Reading a minibinder's interface with an anti-sigma factor antagonist

The starting design is a 64-residue minibinder that lays two helices against an anti-sigma factor antagonist from a Bacteroidota bacterium. The structures and binding outcomes described here are all computed, not measured.

Target: MSFNPDLNMTYSQEQHGKVLVFRLEGSLMGDTTQQQFKETLLRLLDAGQKNFILDMSAVRNVNSSGLGSLITLFSRTRSAGGEFILAALPANVRNLLHITRLDTVFTIKESVAEALQSVQ

Starting binder: SLEFLRQLDEIFSDLGDLIRAAFVEEAKRRHGGDSEKVARSVRRFDRDWRRMGREIKRLLEENQ

Backbone model:
Amino acid sequence: MSFNPDLNMTYSQEQHGKVLVFRLEGSLMGDTTQQQFKETLLRLLDAGQKNFILDMSAVRNVNSSGLGSLITLFSRTRSAGGEFILAALPANVRNLLHITRLDTVFTIKESVAEALQSVQ
Amino acid sequence: SLEFLRQLDEIFSDLGDLIRAAFVEEAKRRHGGDSEKVARSVRRFDRDWRRMGREIKRLLEENQ
């Protein structure tokens, strides 16, 4: 089964000191990989990881399932005293967050480098 | 586009409570527990949310 970036997401991760950077690709549309991504971050939070950056530069689309997962991860991270940062948002995602007022909720940075500087 | 409007309608119909809860929590952090500022922010959010929700449904009816 071939990867379809209009329906599926993939991700990778890299540790930068106390910050874990996840690189997302494709679409946050509620597939199995999105569920695994969400569960992975929740387990990391339970294990004491506090700071996450999502590099969203290669994200194509986000539907209600994807948006719900991002909100849950943001809320849980903030409740644990950590930071959950969305970086490098494509224009369509930025527009979606503006219309839903989530641009006033999420922490958003223009680049991963800027996000890393903000968390130390 | 009609597909984008349907996506927005789904979000406004199904995620409203989740988004509102996240907004309230962030407003509390932003205002340092100033309950009057939080209350004003939440009232504005509720008003704007209802207005946008109605507009999305109106646009969908016009394009069906």

The binder's first helix makes most of the contacts, running from target Val62 and Ser64 past Ile71 to Arg78, and also meeting Leu96, Ile99 and Val105. Its second helix rests on target Ile99, Thr100 and Arg101. Each variant edits the binder and is compared with the reference, the best design so far.

Q: Binder Leu18 packs against target Gly68 and Ile71. What does p.Leu18Gln do?

A: Predicted affinity decreases. Gln18 still touches Ile71 and hydrogen-bonds to target Thr72 and the Gly68 backbone. These bonds probably fail to repay the cost of taking an amide out of water.

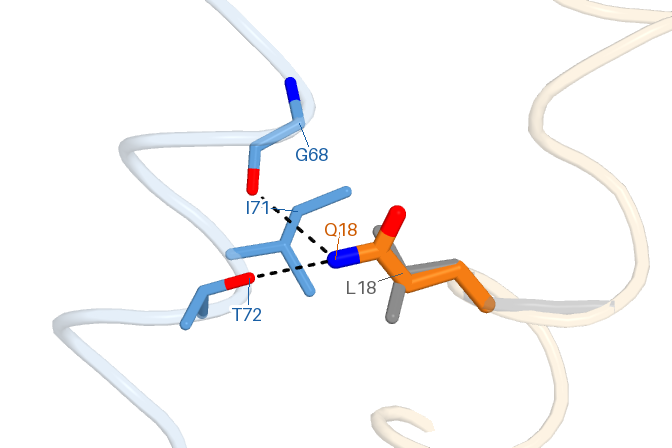
The p.Leu18Gln edit beside target Gly68, Ile71 and Thr72, with the old side chain gray, the new one orange and target residues blue. Each close-up shows one of several predicted models, with close polar atoms joined by dashes; the text goes by what most predictions agree on, which may be fewer bonds.

Q: What about p.Leu18Phe, an aromatic ring over the same Gly68 and Ile71?

A: This is predicted to weaken binding greatly. Phe18 keeps only Gly68, and binder Ile19 also loses Ile71, although binder Asp48 gains a salt bridge to target Arg101. The rigid ring likely fits this helix surface poorly.

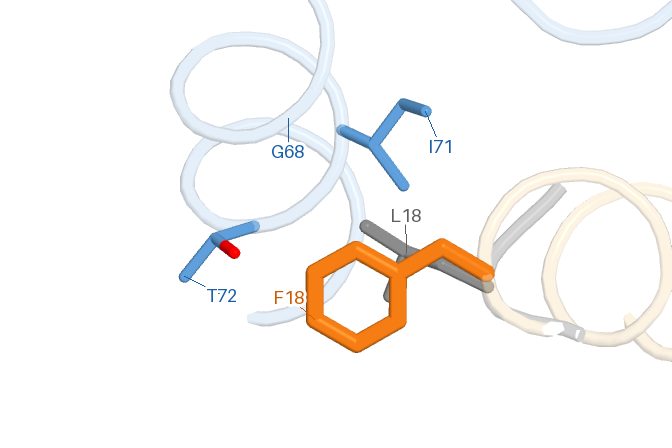
The p.Leu18Phe edit with target Gly68, Ile71 and Thr72.

Q: Binder Gln7 hydrogen-bonds to the backbone of target Val62. How does p.Gln7Thr fare?

A: Predicted affinity increases, and this variant becomes the reference. Thr7 only grazes target Val62 and Asn63, while binder Phe4 gains packing on target Leu96. A shorter side chain may let this end of the helix settle more snugly.

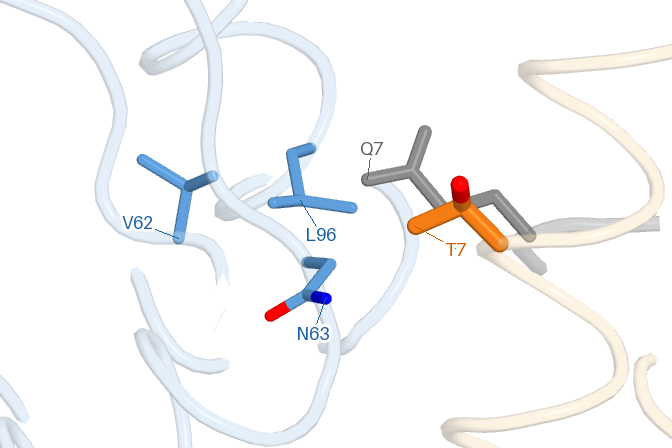
The p.Gln7Thr edit with target Val62, Asn63 and Leu96.

Q: Binder Leu15 lies on target Ser64, Leu67 and Gly68, and Leu18 on Gly68 and Ile71. What follows from p.Leu15Phe/p.Leu18Met?

A: Predicted affinity decreases sharply. Met18 keeps the leucine's partners, but Phe15 loses Leu67, the binder shifts, and its Ile11 leaves target Leu96. Crowding by the ring is plausible, though this pair alone cannot assign blame.

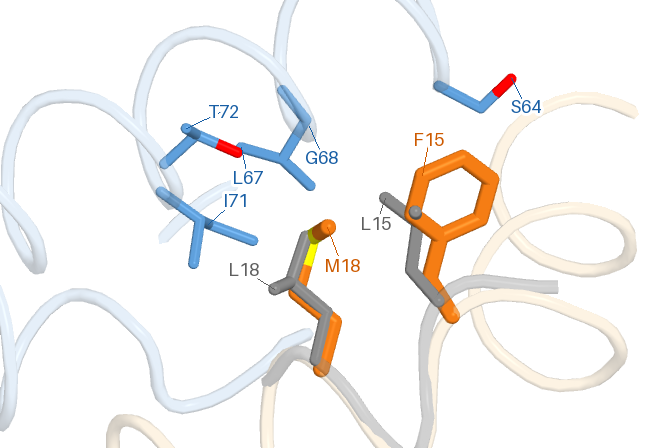
The p.Leu15Phe/p.Leu18Met edits with target Ser64, Leu67, Gly68 and Ile71.

Q: Binder Glu26 packs on target Phe74 and Val105 and forms a salt bridge with Arg78. What if it changes along with Leu15, in p.Leu15Phe/p.Glu26Ser?

A: The pair is predicted to weaken binding substantially. Phe15 again misses Leu67. Ser26 keeps Val105 and hydrogen-bonds to the backbone of target Thr104, but gives up Phe74 and Arg78. Losses at either position could be responsible.

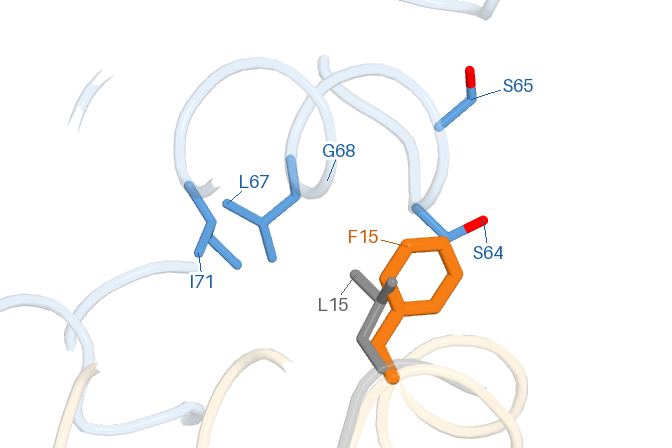
The p.Leu15Phe edit with target Ser64, Leu67, Gly68 and Ile71.

Q: Binder Leu8 rests on target Ile99. What happens with p.Leu8Tyr?

A: Predicted affinity decreases steeply. No reliable bound arrangement emerges, so new contacts cannot be read. Tyrosine may be too bulky or too polar for this hydrophobic spot.

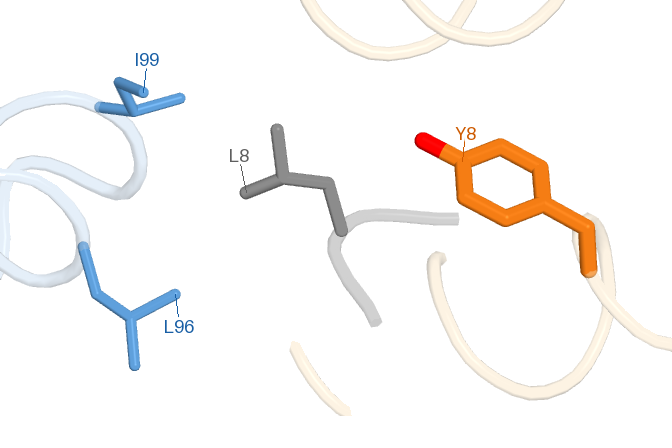
The p.Leu8Tyr edit laid onto the reference pose, with target Leu96 and Ile99.

Q: Binder Glu26 pairs with target Arg78, and binder Phe45 leans on Arg101. What is the effect of p.Glu26Arg/p.Phe45Gln?

A: Together they are predicted to weaken binding greatly. Arg26 trades Phe74 and Arg78 for target Thr104, and Gln45 scarcely reaches Arg101. Binder Phe23 picks up Arg101, but Phe12 loses target Ile99 and Arg30 loses its hydrogen bond to the Thr104 backbone. The charge reversal near Arg78 and the missing ring could both contribute.

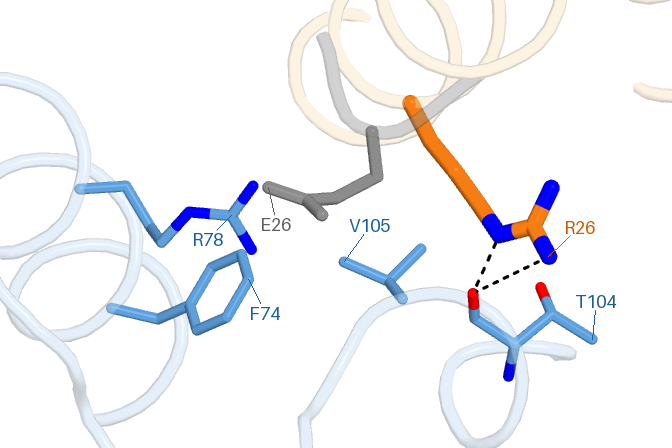
The p.Glu26Arg edit with target Phe74, Arg78, Thr104 and Val105.

Q: How does p.Glu26Tyr, alone, compare with the glutamate that touches Phe74, Arg78 and Val105?

A: Predicted affinity decreases by a wide margin. Tyr26 packs on Thr104 and Val105, leaving Phe74 and Arg78. Binder Phe12, Phe23 and Arg30 lose their respective contacts with target Thr100, Val105 and Thr104. The ring apparently cannot replace the charge pair and may disturb its neighbours.

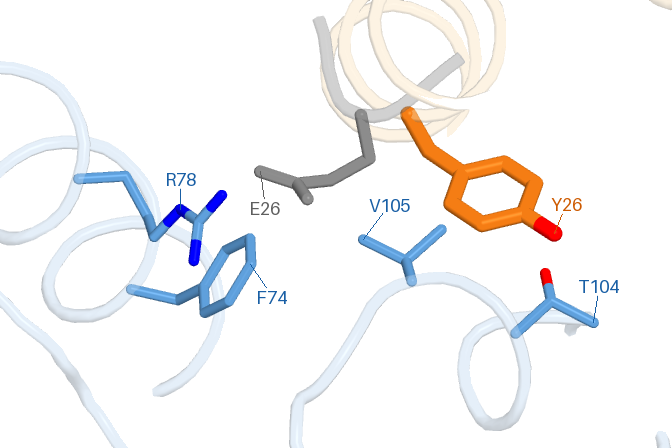
The p.Glu26Tyr edit with target Phe74, Arg78, Thr104 and Val105.

Q: Binder Phe12 covers target Ile99 and Thr100. What comes of p.Phe12Asp?

A: It is predicted to weaken binding severely. Asp12 finds no lasting partner, binder Glu10 loses its hydrogen bond to target Ser64, and Ile11 slips off Ser64 and Leu67. A small charged group probably cannot stand in for the ring's nonpolar surface.

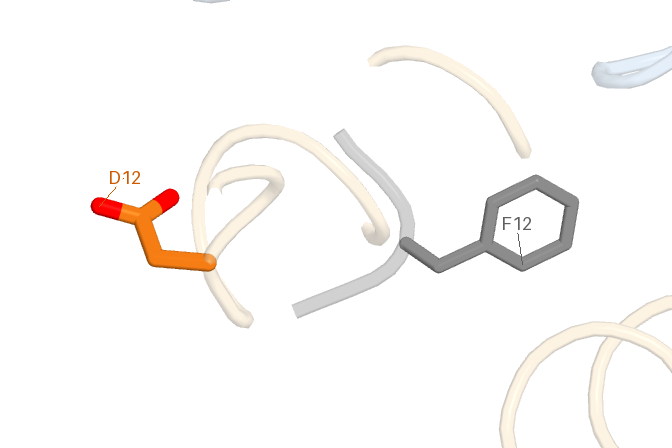
The site of p.Phe12Asp, with the old binder laid onto the new pose and no target residue near enough to draw.

Q: Binder Ile11 sits among target Ser64, Leu67 and Leu96. What does the similarly sized amide of p.Ile11Asn do?

A: Predicted affinity decreases greatly, and the binder cannot be placed with confidence. The two target leucines likely need a hydrophobic partner, which matching size alone does not provide.

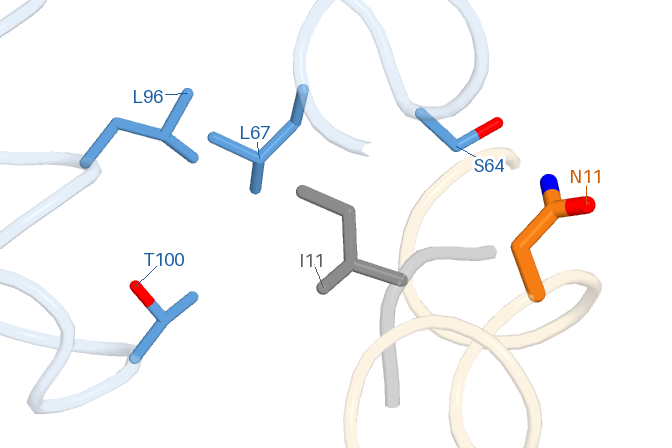
The p.Ile11Asn edit laid onto the reference pose, with target Ser64, Leu67, Leu96 and Thr100.

Q: Binder Ala22 just brushes target Ile71, Ser75 and Val105. How does p.Ala22Gly turn out?

A: Removing this methyl group is predicted to weaken binding sharply, leaving no dependable pose. Such light contacts hardly explain the loss. Glycine's flexibility may destabilize the helix that carries most of the interface.

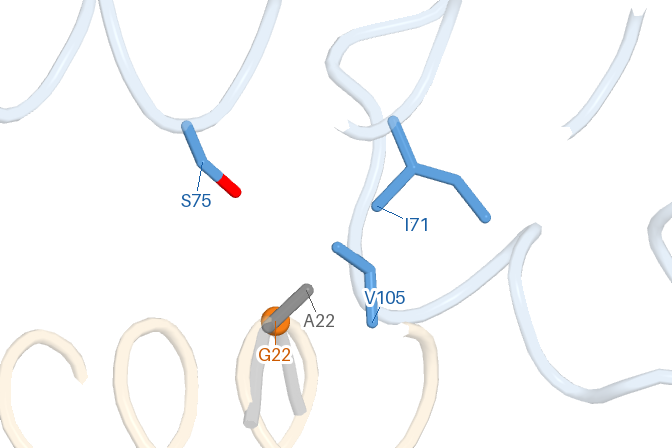
The p.Ala22Gly edit laid onto the reference pose, with target Ile71, Ser75 and Val105.

Q: On the binder's second helix, Trp49 packs on target Thr100 and Met52 on Ile99. What results from p.Trp49Phe/p.Met52Asn?

A: The pair is predicted to strengthen binding, and both edits join p.Gln7Thr in the reference. Phe49 keeps Thr100, Asn52 hydrogen-bonds to the Ile99 backbone, and binder Ile56 now reaches Ile99, although Ile19 loses Ile71. Smaller side chains may let this helix approach more closely, but neither edit can be credited alone.

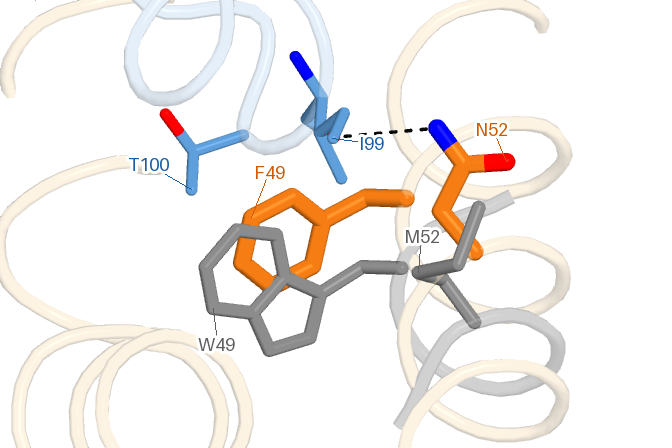
The p.Trp49Phe/p.Met52Asn edits with target Ile99 and Thr100.

Q: Binder Asp14 makes only glancing contact with target Ser64. What does the longer acid of p.Asp14Glu bring?

A: Predicted affinity is essentially unchanged, so the reference stands. Glu14 hydrogen-bonds to Ser64, but that bond probably just replaces one with water.

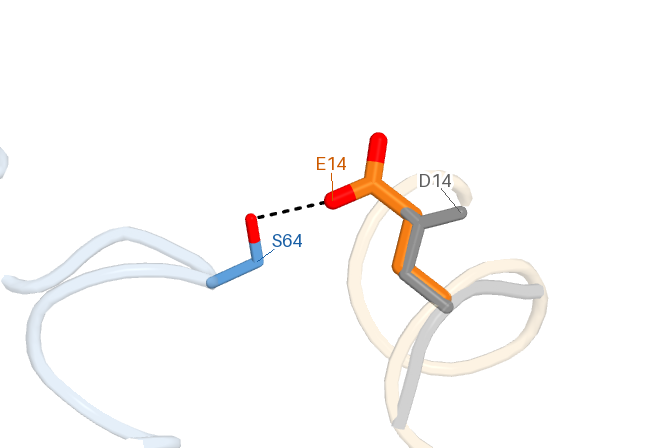
The p.Asp14Glu edit with target Ser64.

Q: Binder Glu10 hydrogen-bonds to target Ser64. What happens with p.Glu10Pro?

A: Predicted affinity decreases sharply. Pro10 holds no stable contact and the binder moves. Its Phe4 and Leu8 leave the target's Leu96 and Ile99 patch, while Asn52 and Glu55 pack on Ile99 and Ile19 on Thr100. Proline lacks a backbone NH and likely distorts the helix, beyond costing the Ser64 bond.

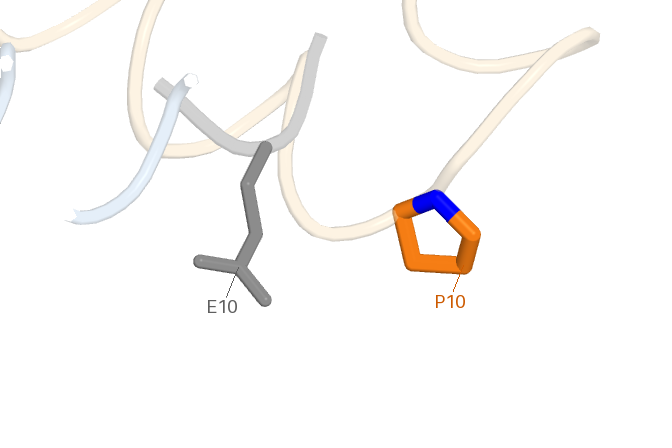
The site of p.Glu10Pro, with the old binder laid onto the new pose and no target residue near enough to draw.

Q: Binder Ile11 now touches target Thr100 as well as Ser64, Leu67 and Leu96. How does p.Ile11Glu fare?

A: It is predicted to weaken binding greatly. Glu11 makes only a hydrogen bond to Ser64, and the binder shifts, pulling Phe4 and Leu8 off the target despite new contacts farther along. As with asparagine, a polar group seems unsuited to lying between leucines.

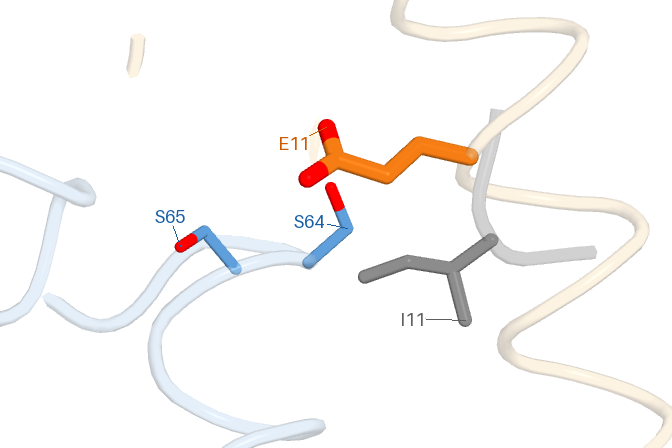
The p.Ile11Glu edit with target Ser64 and Ser65, the old binder laid onto the new pose.

Q: What does p.Phe12Lys do in place of the binder ring on target Ile99 and Thr100?

A: Predicted affinity decreases steeply. Lys12 has no persistent contact, the pose changes, and binder Phe4 and Leu8 again let go. Since either charge fares badly here, the lost hydrophobic packing is the likely cause.

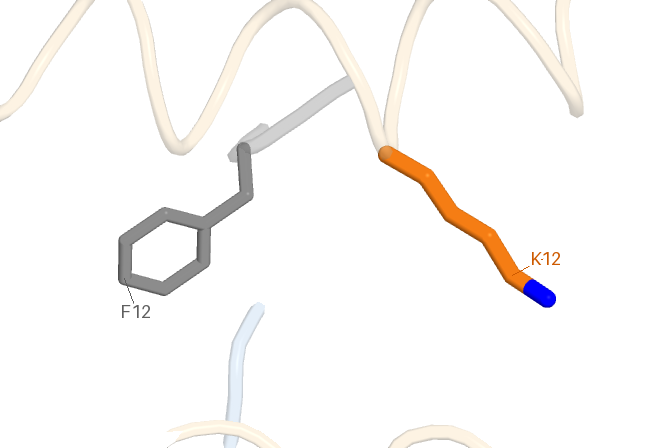
The site of p.Phe12Lys, with the old binder laid onto the new pose and no target residue near enough to draw.

Q: Binder Asp48 forms a salt bridge with target Arg101. What is the effect of reversing its charge with p.Asp48Arg?

A: Predicted affinity stays about level, and the edit is not kept. Arg48 puts a like charge near Arg101, so the contacts do not explain the result. Perhaps water screens these flexible side chains.

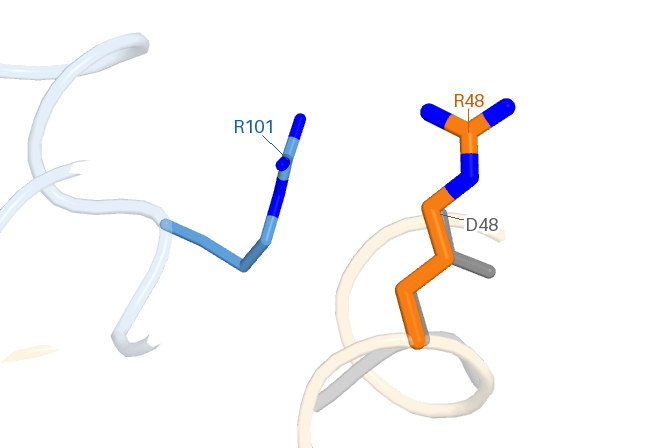
The p.Asp48Arg edit with target Arg101.

Q: Binder Leu18 still rests on target Gly68 and Ile71. What does p.Leu18Met do by itself?

A: Predicted affinity barely moves, and leucine stays. Met18 keeps both contacts, suggesting that a flexible nonpolar chain suffices. This also points to Phe15 as the problem in p.Leu15Phe/p.Leu18Met, though the reference has since changed.

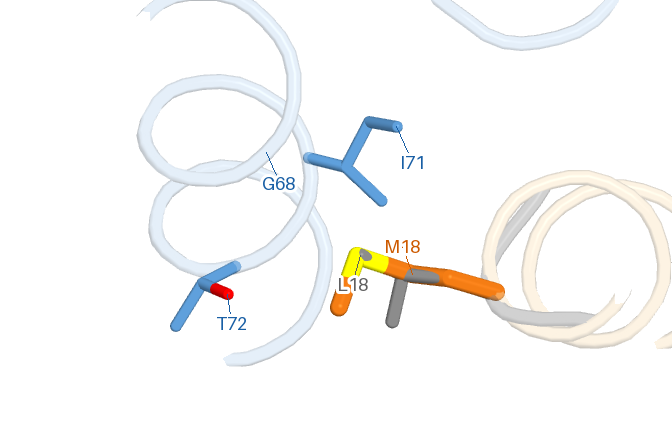
The p.Leu18Met edit with target Gly68, Ile71 and Thr72.

Q: Binder Glu26 retains target Phe74, Arg78 and Val105. What follows from p.Glu26Phe?

A: This is predicted to weaken binding. Phe26 packs on Thr104 and Val105, binder Phe49 loses Thr100 and Ile56 loses Ile99, while Glu10 gains a hydrogen bond to the Ser64 backbone. Every replacement at position 26 gives up both Arg78 and Phe74, which suggests that glutamate's charge and reach matter.

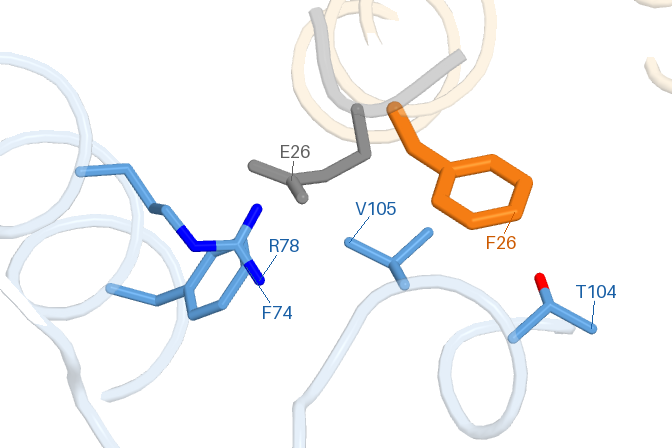
The p.Glu26Phe edit with target Phe74, Arg78, Thr104 and Val105.

The best design overall carries p.Gln7Thr/p.Trp49Phe/p.Met52Asn. Its predicted affinity is far above that of the start, and its interface is modelled with confidence.

Final binder: SLEFLRTLDEIFSDLGDLIRAAFVEEAKRRHGGDSEKVARSVRRFDRDFRRNGREIKRLLEENQ

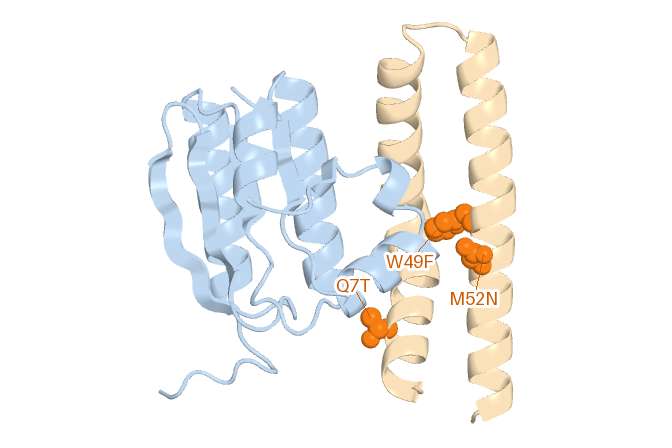
The whole final complex, with the target pale blue, the binder pale orange and the side chains that differ from the start as orange spheres.

For this target, the predictions favor a hydrophobic stripe along an intact first helix. Binder Phe4, Leu8, Ile11 and Phe12 cover target Leu96, Ile99 and Thr100, while Ile11, Leu15 and Leu18 follow the helix bearing Leu67, Gly68 and Ile71. Position 18 accepts leucine or methionine, and position 26 is best as a glutamate facing target Arg78. At the margins, the predictions prefer a short threonine at 7 and the combination of Phe49 with Asn52, whose amide reaches the Ile99 backbone. They are largely indifferent to the length of the acid at 14 and the charge at 48.

The predictions disfavor polar or charged side chains at 11, 12 and 18, aromatic rings at 8, 18, 26 and probably 15, proline at 10 and glycine at 22. Here a new hydrogen bond does not appear to make up for lost hydrophobic packing.